The target is the chaperone NapD from Desulfobulbaceae.

Target sequence: MPIGGAVIAIRPADMETATTQLLALAGVEIHGADQRGNIVAVLETQTCDEMERLLTAINECPLVLHAGLTYLNMEDQLADTVNTRTRPTGEDGAGV

Starting nanobody, numbered sequentially along its chain: EVQLVESGGGLVQAGGSLRLSCVASGITISGRQLAWYRQPPGNERDWVATITTGLTYYADSVKGRFTVSRDNAKNTLYLQMNSLEPEDTATYYCWDNRNNIWGQGTLVTVSS

All structures and binding effects described here come from computation rather than experiment.

## Step 1: Position 33

The first mutation puts alanine in place of Gln33, in the nanobody's CDR1. The glutamine hydrogen-bonds to the backbone of the target's Val28 and Ile30 and rests against Glu29, all on one strand.

The modelled interaction gets weaker, and the starting design remains the current lead. The variant has no dependable placement on NapD. A methyl group cannot make hydrogen bonds, so the likely cause is the loss of an anchor to the strand.

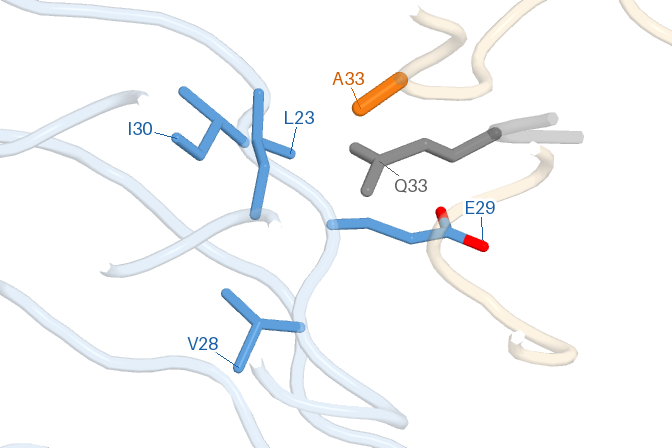
Alanine (orange) in place of Gln33 (gray), with the target's Leu23, Val28, Glu29 and Ile30 (blue). These views use one predicted model apiece and draw its polar contacts as dashes; a bond that most other predictions lack is treated as absent in the text.

## Step 2: Positions 33 and 98

Arginine goes in place of Gln33, and asparagine in place of Arg98. While the glutamine holds the target's strand, Arg98 in CDR3 forms salt bridges with NapD's Glu29 and Glu44.

The result is a weaker modelled interaction, and neither mutation is kept. The binding position becomes uncertain. Moving the positive charge from CDR3 to CDR1 apparently does not replace the original contacts, though either mutation could be responsible.

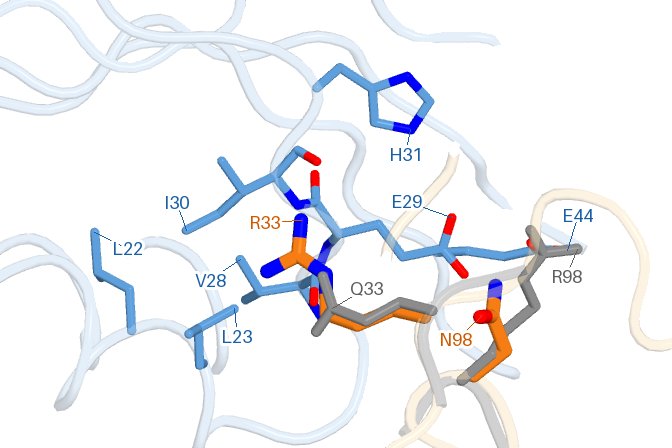
Arg33 and Asn98 laid onto the earlier pose, near the target's Val28, Glu29, Ile30 and Glu44.

## Step 3: Position 99

Next comes arginine in place of Asn99, a CDR3 residue that only grazes the target's Gln46.

The modelled interaction gets stronger, and this variant becomes the current lead. Arg99 lies against the target's Met1 and Glu44 and forms a salt bridge with the latter. A long, positive side chain seems well suited to this acidic spot.

Other contacts shift as well. The nanobody's Arg98 now touches the target's Val42, and its Asn97 bonds to the backbone of Leu23. Gln33 loses its bond to NapD's Val28 but gains one from its own backbone to Glu29. The framework's Lys63 and Asp60 lose, respectively, a salt bridge and a like-charge encounter with the target's Glu16.

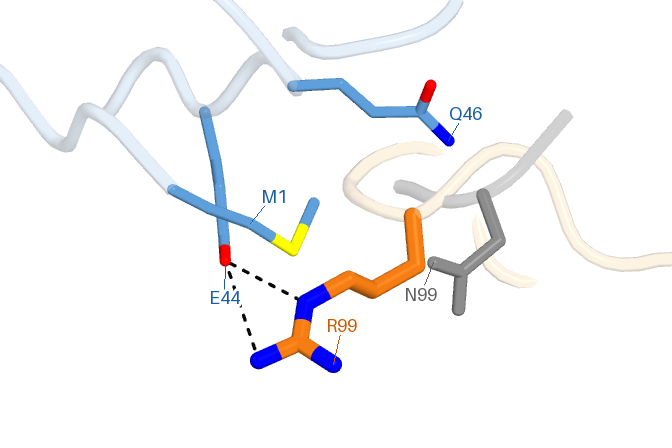
Arginine in place of Asn99, with the target's Met1, Glu44 and Gln46.

## Step 4: Positions 52 and 99

This step combines alanine in place of Thr52 with lysine in place of Arg99. The CDR2 threonine brushes the target's Leu23 and Ile30, and the arginine contacts Met1 and Glu44.

Together they weaken the modelled interaction, so the lead stands. Ala52 just reaches NapD's Ile30, and Lys99 skims Met1 without bridging to Glu44. The nanobody's Lys63 and Asn97 return to their starting contacts, and Arg98 leaves the target's Val42. Arginine's reach and broad guanidinium group may matter beyond its charge, although Ala52 could share the cost.

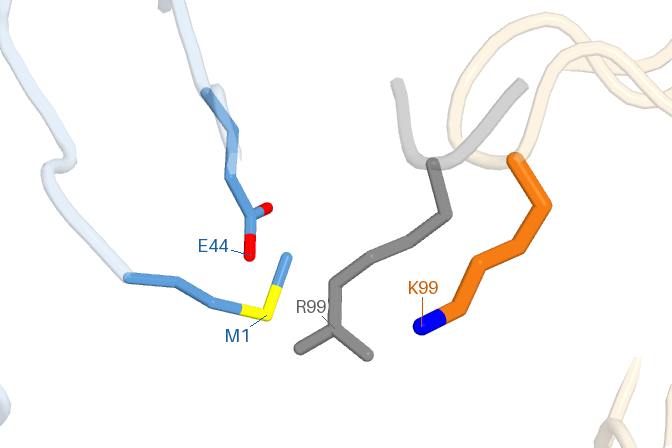
Lysine in place of Arg99, with the target's Met1 and Glu44.

## Step 5: Positions 57 and 98

Aspartate is tried in place of Tyr57, with lysine in place of Arg98. The tyrosine, in CDR2, lies on Thr19 and Leu23 of the target's helix. The arginine bridges NapD's Glu29 and Glu44 and touches Val42.

The modelled interaction gets much weaker, and both mutations are dropped. No reliable complex emerges. Aspartate would bring a charge to a largely nonpolar patch, and lysine may struggle to engage two carboxylates at once.

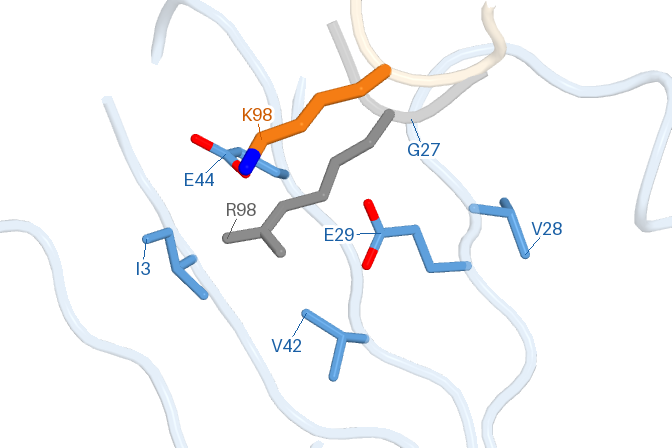
Lysine in place of Arg98, with the target's Glu29, Val42 and Glu44.

## Step 6: Positions 55 and 97

Methionine goes in place of Leu55, a CDR2 residue with no steady target contact, and proline in place of Asn97. The CDR3 asparagine bonds to the backbone of the target's Leu23 and also makes a main-chain hydrogen bond with Gly27.

A stronger modelled interaction follows, and both mutations join the current lead. Met55 finds no steady partner either, while Pro97 keeps only the bond to Gly27. The nanobody's Gln33 takes over bonding to the Leu23 backbone, and its Thr53 gains a hydrogen bond to the target's His31. Proline may stiffen CDR3 in a useful shape, but the two mutations' contributions are not separated.

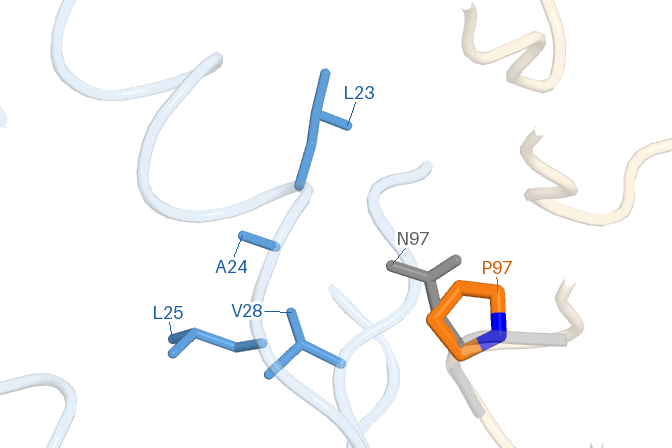
Proline in place of Asn97, with the target's Leu23, Ala24, Leu25 and Val28.

## Step 7: Positions 57 and 100

The mutations are isoleucine in place of Tyr57 and arginine in place of Asn100. The tyrosine covers the target's Thr19 and Leu23, and the CDR3 asparagine sits against Ala26 in a target loop.

The modelled interaction weakens sharply, leaving the lead unchanged. The nanobody can no longer be placed with confidence. Isoleucine lacks the ring's broad face, and arginine may be too bulky beside the loop.

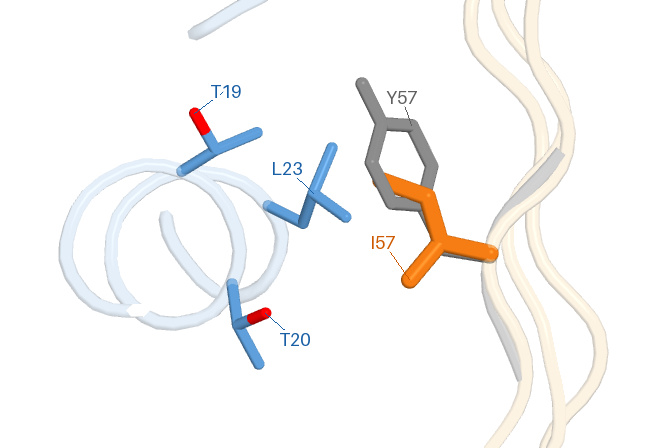
Ile57 laid onto the earlier pose, near the target's Thr19, Thr20 and Leu23.

## Step 8: Position 95

Leucine alone goes in place of Trp95. This CDR3 residue spreads across the target's Ala24, Leu25 and Ala26, where the helix gives way to the loop.

The modelled interaction becomes far weaker, and tryptophan stays. No convincing arrangement of the complex is found. Since leucine is also hydrophobic, the missing ingredient is probably the large, flat surface of the indole ring.

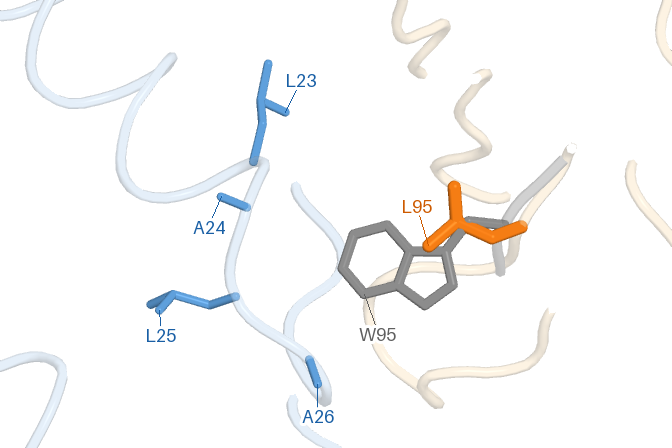
Leu95 laid onto the earlier pose, near the target's Ala24, Leu25 and Ala26.

## Step 9: Positions 99 and 100

Here aspartate goes in place of Arg99, which contacts the target's Met1 and Glu44, and arginine in place of Asn100, which touches Ala26.

The pair makes the modelled interaction much weaker and is discarded. Its position on NapD is unresolved. Aspartate would face Glu44 with a like charge, and an arginine one residue along does not compensate; it may do harm of its own.

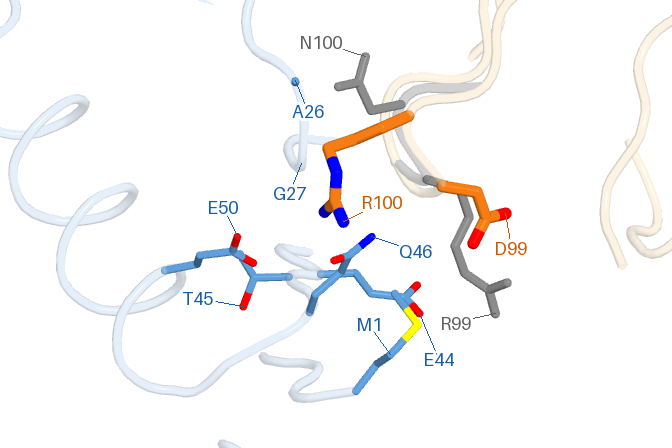
Asp99 and Arg100 laid onto the earlier pose, near the target's Met1, Ala26 and Glu44.

## Step 10: Positions 31 and 57

Aspartate goes in place of Gly31, a CDR1 residue in faint contact with the target's His31. Arginine goes in place of Tyr57, over the target's Thr19 and Leu23.

Again the modelled interaction is far weaker, and the lead holds. The variant lacks a trustworthy binding mode. Arginine is plausibly a poor substitute for an aromatic ring on the helix, while the aspartate's effect cannot be read separately.

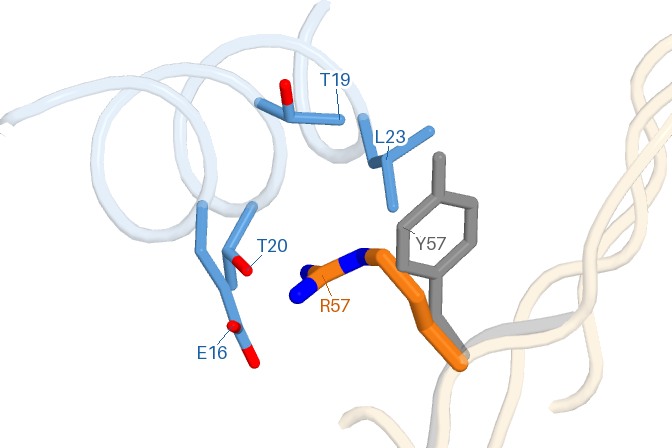
Arg57 laid onto the earlier pose, near the target's Glu16, Thr19, Thr20 and Leu23.

## Step 11: Positions 32 and 95

This variant has histidine in place of Arg32, which lightly touches the target's Glu29 from CDR1, and isoleucine in place of Trp95, which covers Ala24 through Ala26.

The modelled interaction gets considerably weaker, so neither is retained. The fit to NapD is left in doubt. As with leucine in step 8, a smaller aliphatic side chain probably covers too little of the loop, though His32 may contribute.

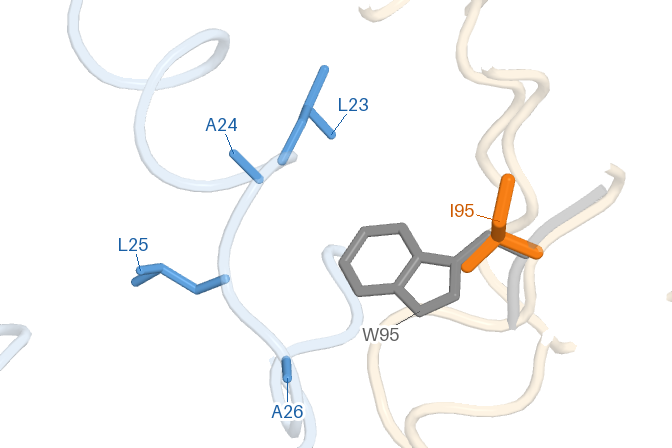
Ile95 laid onto the earlier pose, near the target's Ala24, Leu25 and Ala26.

## Step 12: Position 57

The only mutation is leucine in place of Tyr57, the ring lying on the target's Thr19 and Leu23.

It greatly weakens the modelled interaction and is set aside. No well-defined complex remains. This time the loss belongs to position 57 alone. Together with the aspartate, isoleucine and arginine variants, it suggests that the helix needs tyrosine's shape and that hydrophobicity is not enough.

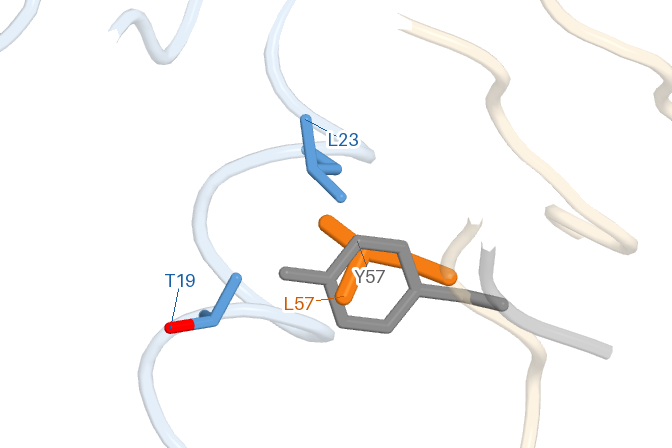
Leucine in place of Tyr57, with the target's Thr19 and Leu23.

## Step 13: Positions 31 and 32

Threonine goes in place of Gly31 and valine in place of Arg32. The original residues make only glancing contact, with the target's His31 and Glu29 respectively.

The modelled interaction turns much weaker, and the lead is kept. The placement is unreliable, which such light contacts do not explain. Two beta-branched residues might distort CDR1 next to Gln33, or the arginine's charge might help near an acidic surface.

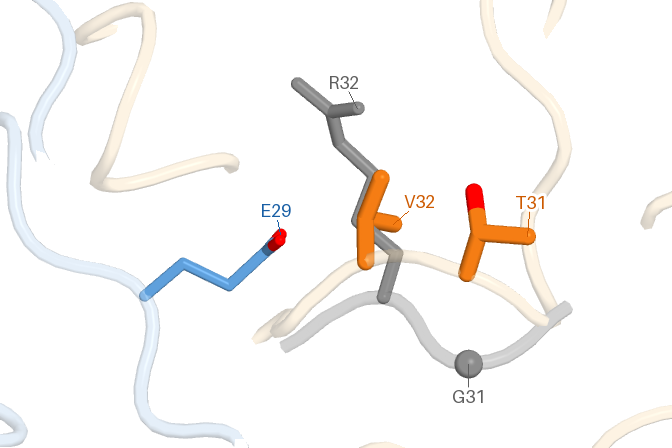
Thr31 and Val32 laid onto the earlier pose, near the target's Glu29.

## Step 14: Positions 57 and 97

Leucine in place of Tyr57 is now paired with asparagine in place of Pro97. The tyrosine contacts the target's helix, and the proline's backbone bonds to the target's Gly27.

The outcome is a far weaker modelled interaction, with no change of lead. The model offers no credible docking. Leu57 had this effect by itself, so the step says little about position 97.

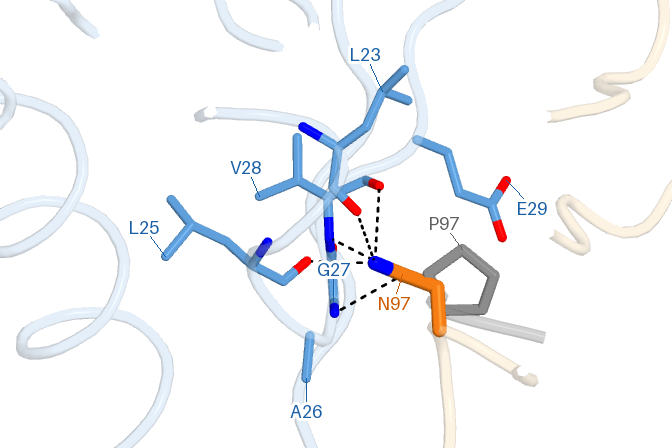
Asparagine in place of Pro97, with the target's Leu23, Leu25, Gly27 and Val28.

## Step 15: Positions 97 and 100

Asparagine in place of Pro97 comes with arginine in place of Asn100. The outgoing residues meet the target's loop at Gly27 and Ala26 respectively.

The modelled interaction gets markedly weaker, and both mutations are abandoned. The complex is again poorly defined. Earlier leads accommodated Asn97, whereas all three variants with Arg100 fare badly. Suspicion therefore falls on the arginine, although it has not been tried alone.

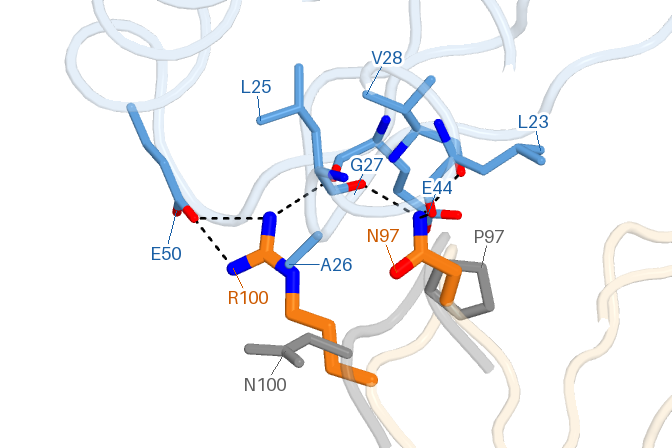
Asn97 and Arg100, with the target's Leu23, Ala26, Gly27 and Glu44.

## Step 16: Position 33

Leucine goes in place of Gln33. In the current lead, the glutamine's side chain bonds to the backbone of the target's Leu23 and Ile30, and the residue also touches and hydrogen-bonds to Glu29.

This single mutation makes the modelled interaction much weaker, so glutamine stays. The variant has no settled orientation. Leucine offers similar bulk but no amide. With the alanine and arginine variants, this points to a need for well-placed hydrogen bonds from a neutral side chain.

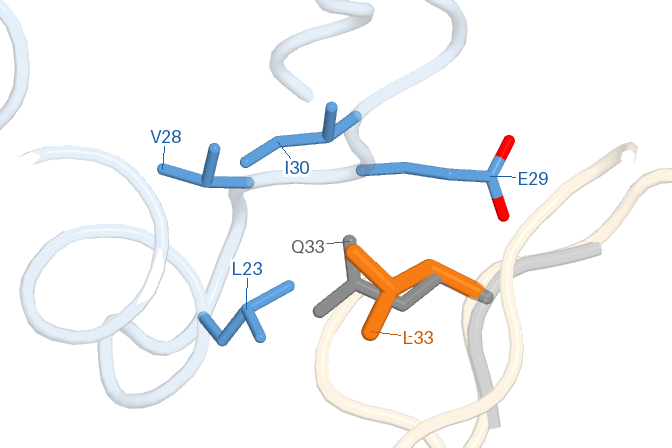
Leu33 laid onto the earlier pose, near the target's Leu23, Glu29 and Ile30.

## Step 17: Positions 32 and 98

Lysine goes in place of Arg32, at the fringe of the target's Glu29. Leucine goes in place of Arg98, which bridges the target's Glu29 and Glu44 and touches Val42.

The modelled interaction weakens substantially, and the lead is unchanged. Where the variant would sit is unclear. Leucine cannot form either salt bridge, making it the likelier cause, but Lys32 is not ruled out.

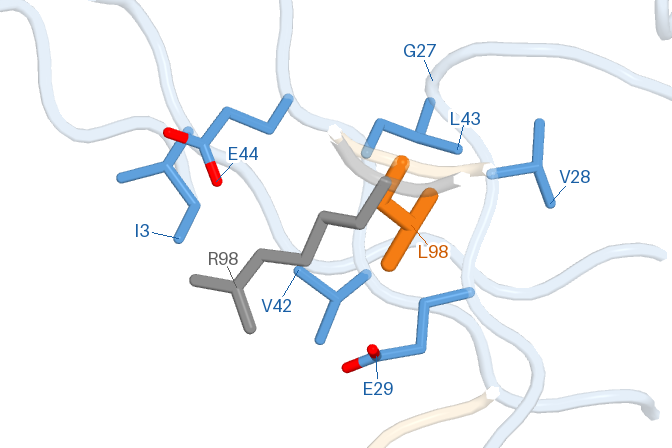
Leu98 laid onto the earlier pose, near the target's Glu29, Val42 and Glu44.

## Step 18: Positions 31 and 53

Tyrosine goes in place of Gly31, and glycine in place of Thr53 in CDR2. The old glycine grazes the target's His31, and the threonine hydrogen-bonds to it.

The modelled interaction gets much stronger, and the variant becomes the current lead. Tyr31 still only brushes the histidine, and Gly53 has no steady contact. The gains appear nearby: the nanobody's Thr52 now bonds to the backbone of the target's Ile30, and its Met55 settles against the target's Gly32. A small, flexible glycine may let CDR2 move closer to the strand, but neither mutation can be credited alone.

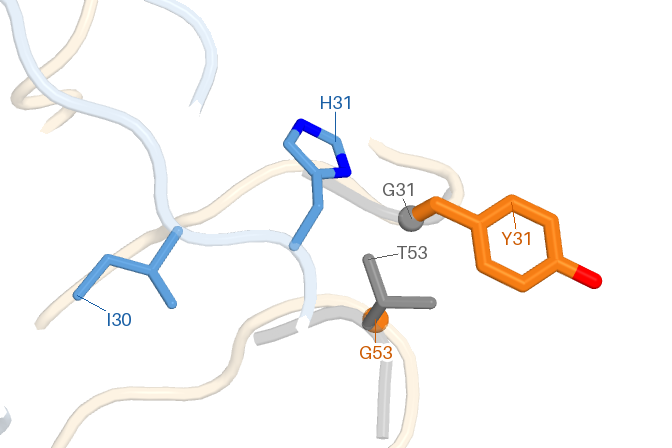
Tyr31 and Gly53, with the target's Ile30 and His31.

## Step 19: Positions 50 and 99

Serine goes in place of Thr50, a CDR2 residue resting on the target's Leu23. Proline goes in place of Arg99, the partner of the target's Met1 and Glu44.

The modelled interaction becomes far weaker, and neither mutation is carried forward. No binding arrangement is predicted with confidence. Serine lacks a methyl group that may help cover Leu23, while proline cannot form the salt bridge and may bend CDR3.

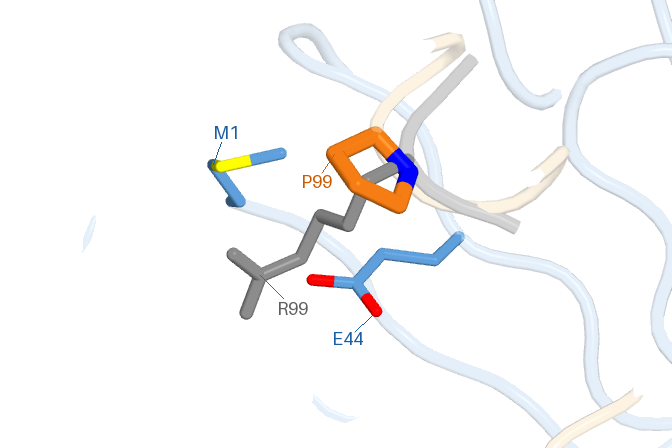
Pro99 laid onto the earlier pose, near the target's Met1 and Glu44.

## The resulting design

The best design overall is the lead from step 18, which differs from the start by Tyr31, Gly53, Met55, Pro97 and Arg99. Its interface is confidently predicted, and its modelled interaction is much stronger than that of the starting nanobody.

Final sequence: EVQLVESGGGLVQAGGSLRLSCVASGITISYRQLAWYRQPPGNERDWVATITGGMTYYADSVKGRFTVSRDNAKNTLYLQMNSLEPEDTATYYCWDPRRNIWGQGTLVTVSS

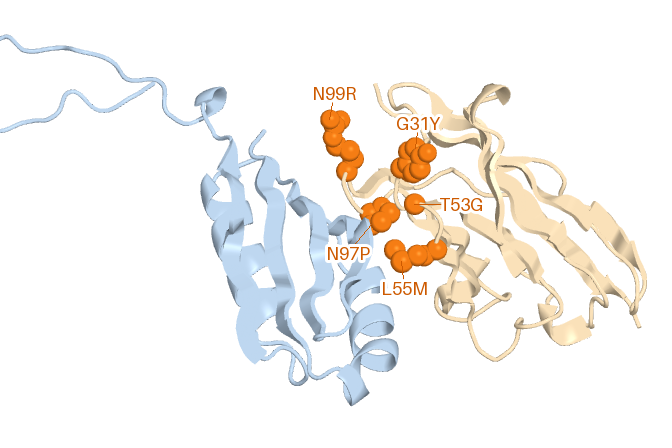
The final complex, with the target in pale blue, the nanobody in pale orange and the changed side chains as orange spheres.

## What NapD wants from a binder

Over the target's helix and adjoining loop, the predictions favor broad aromatic side chains: the nanobody's Tyr57 on Thr19 and Leu23, and its Trp95 on Ala24 through Ala26. The binder's Trp47, Thr50 and Asn100 add packing on the target's Thr20, Leu23 and Ala26, respectively.

They also favor hydrogen bonds to NapD's exposed backbone, from Gln33 to Leu23 and Ile30, from Thr52 to Ile30, and from the main chain of Pro97 to Gly27. The target's acidic Glu29 and Glu44 are best met by arginines at binder positions 98 and 99. Tyr31 with Gly53, and Met55 with Pro97, are supported only as pairs.

The predictions argue most clearly against leucine at binder positions 57 and 95, and against removing the amide at 33. Evidence from paired mutations also discourages charge at 57, arginine at 100, and replacing Arg98 or Arg99, even with lysine.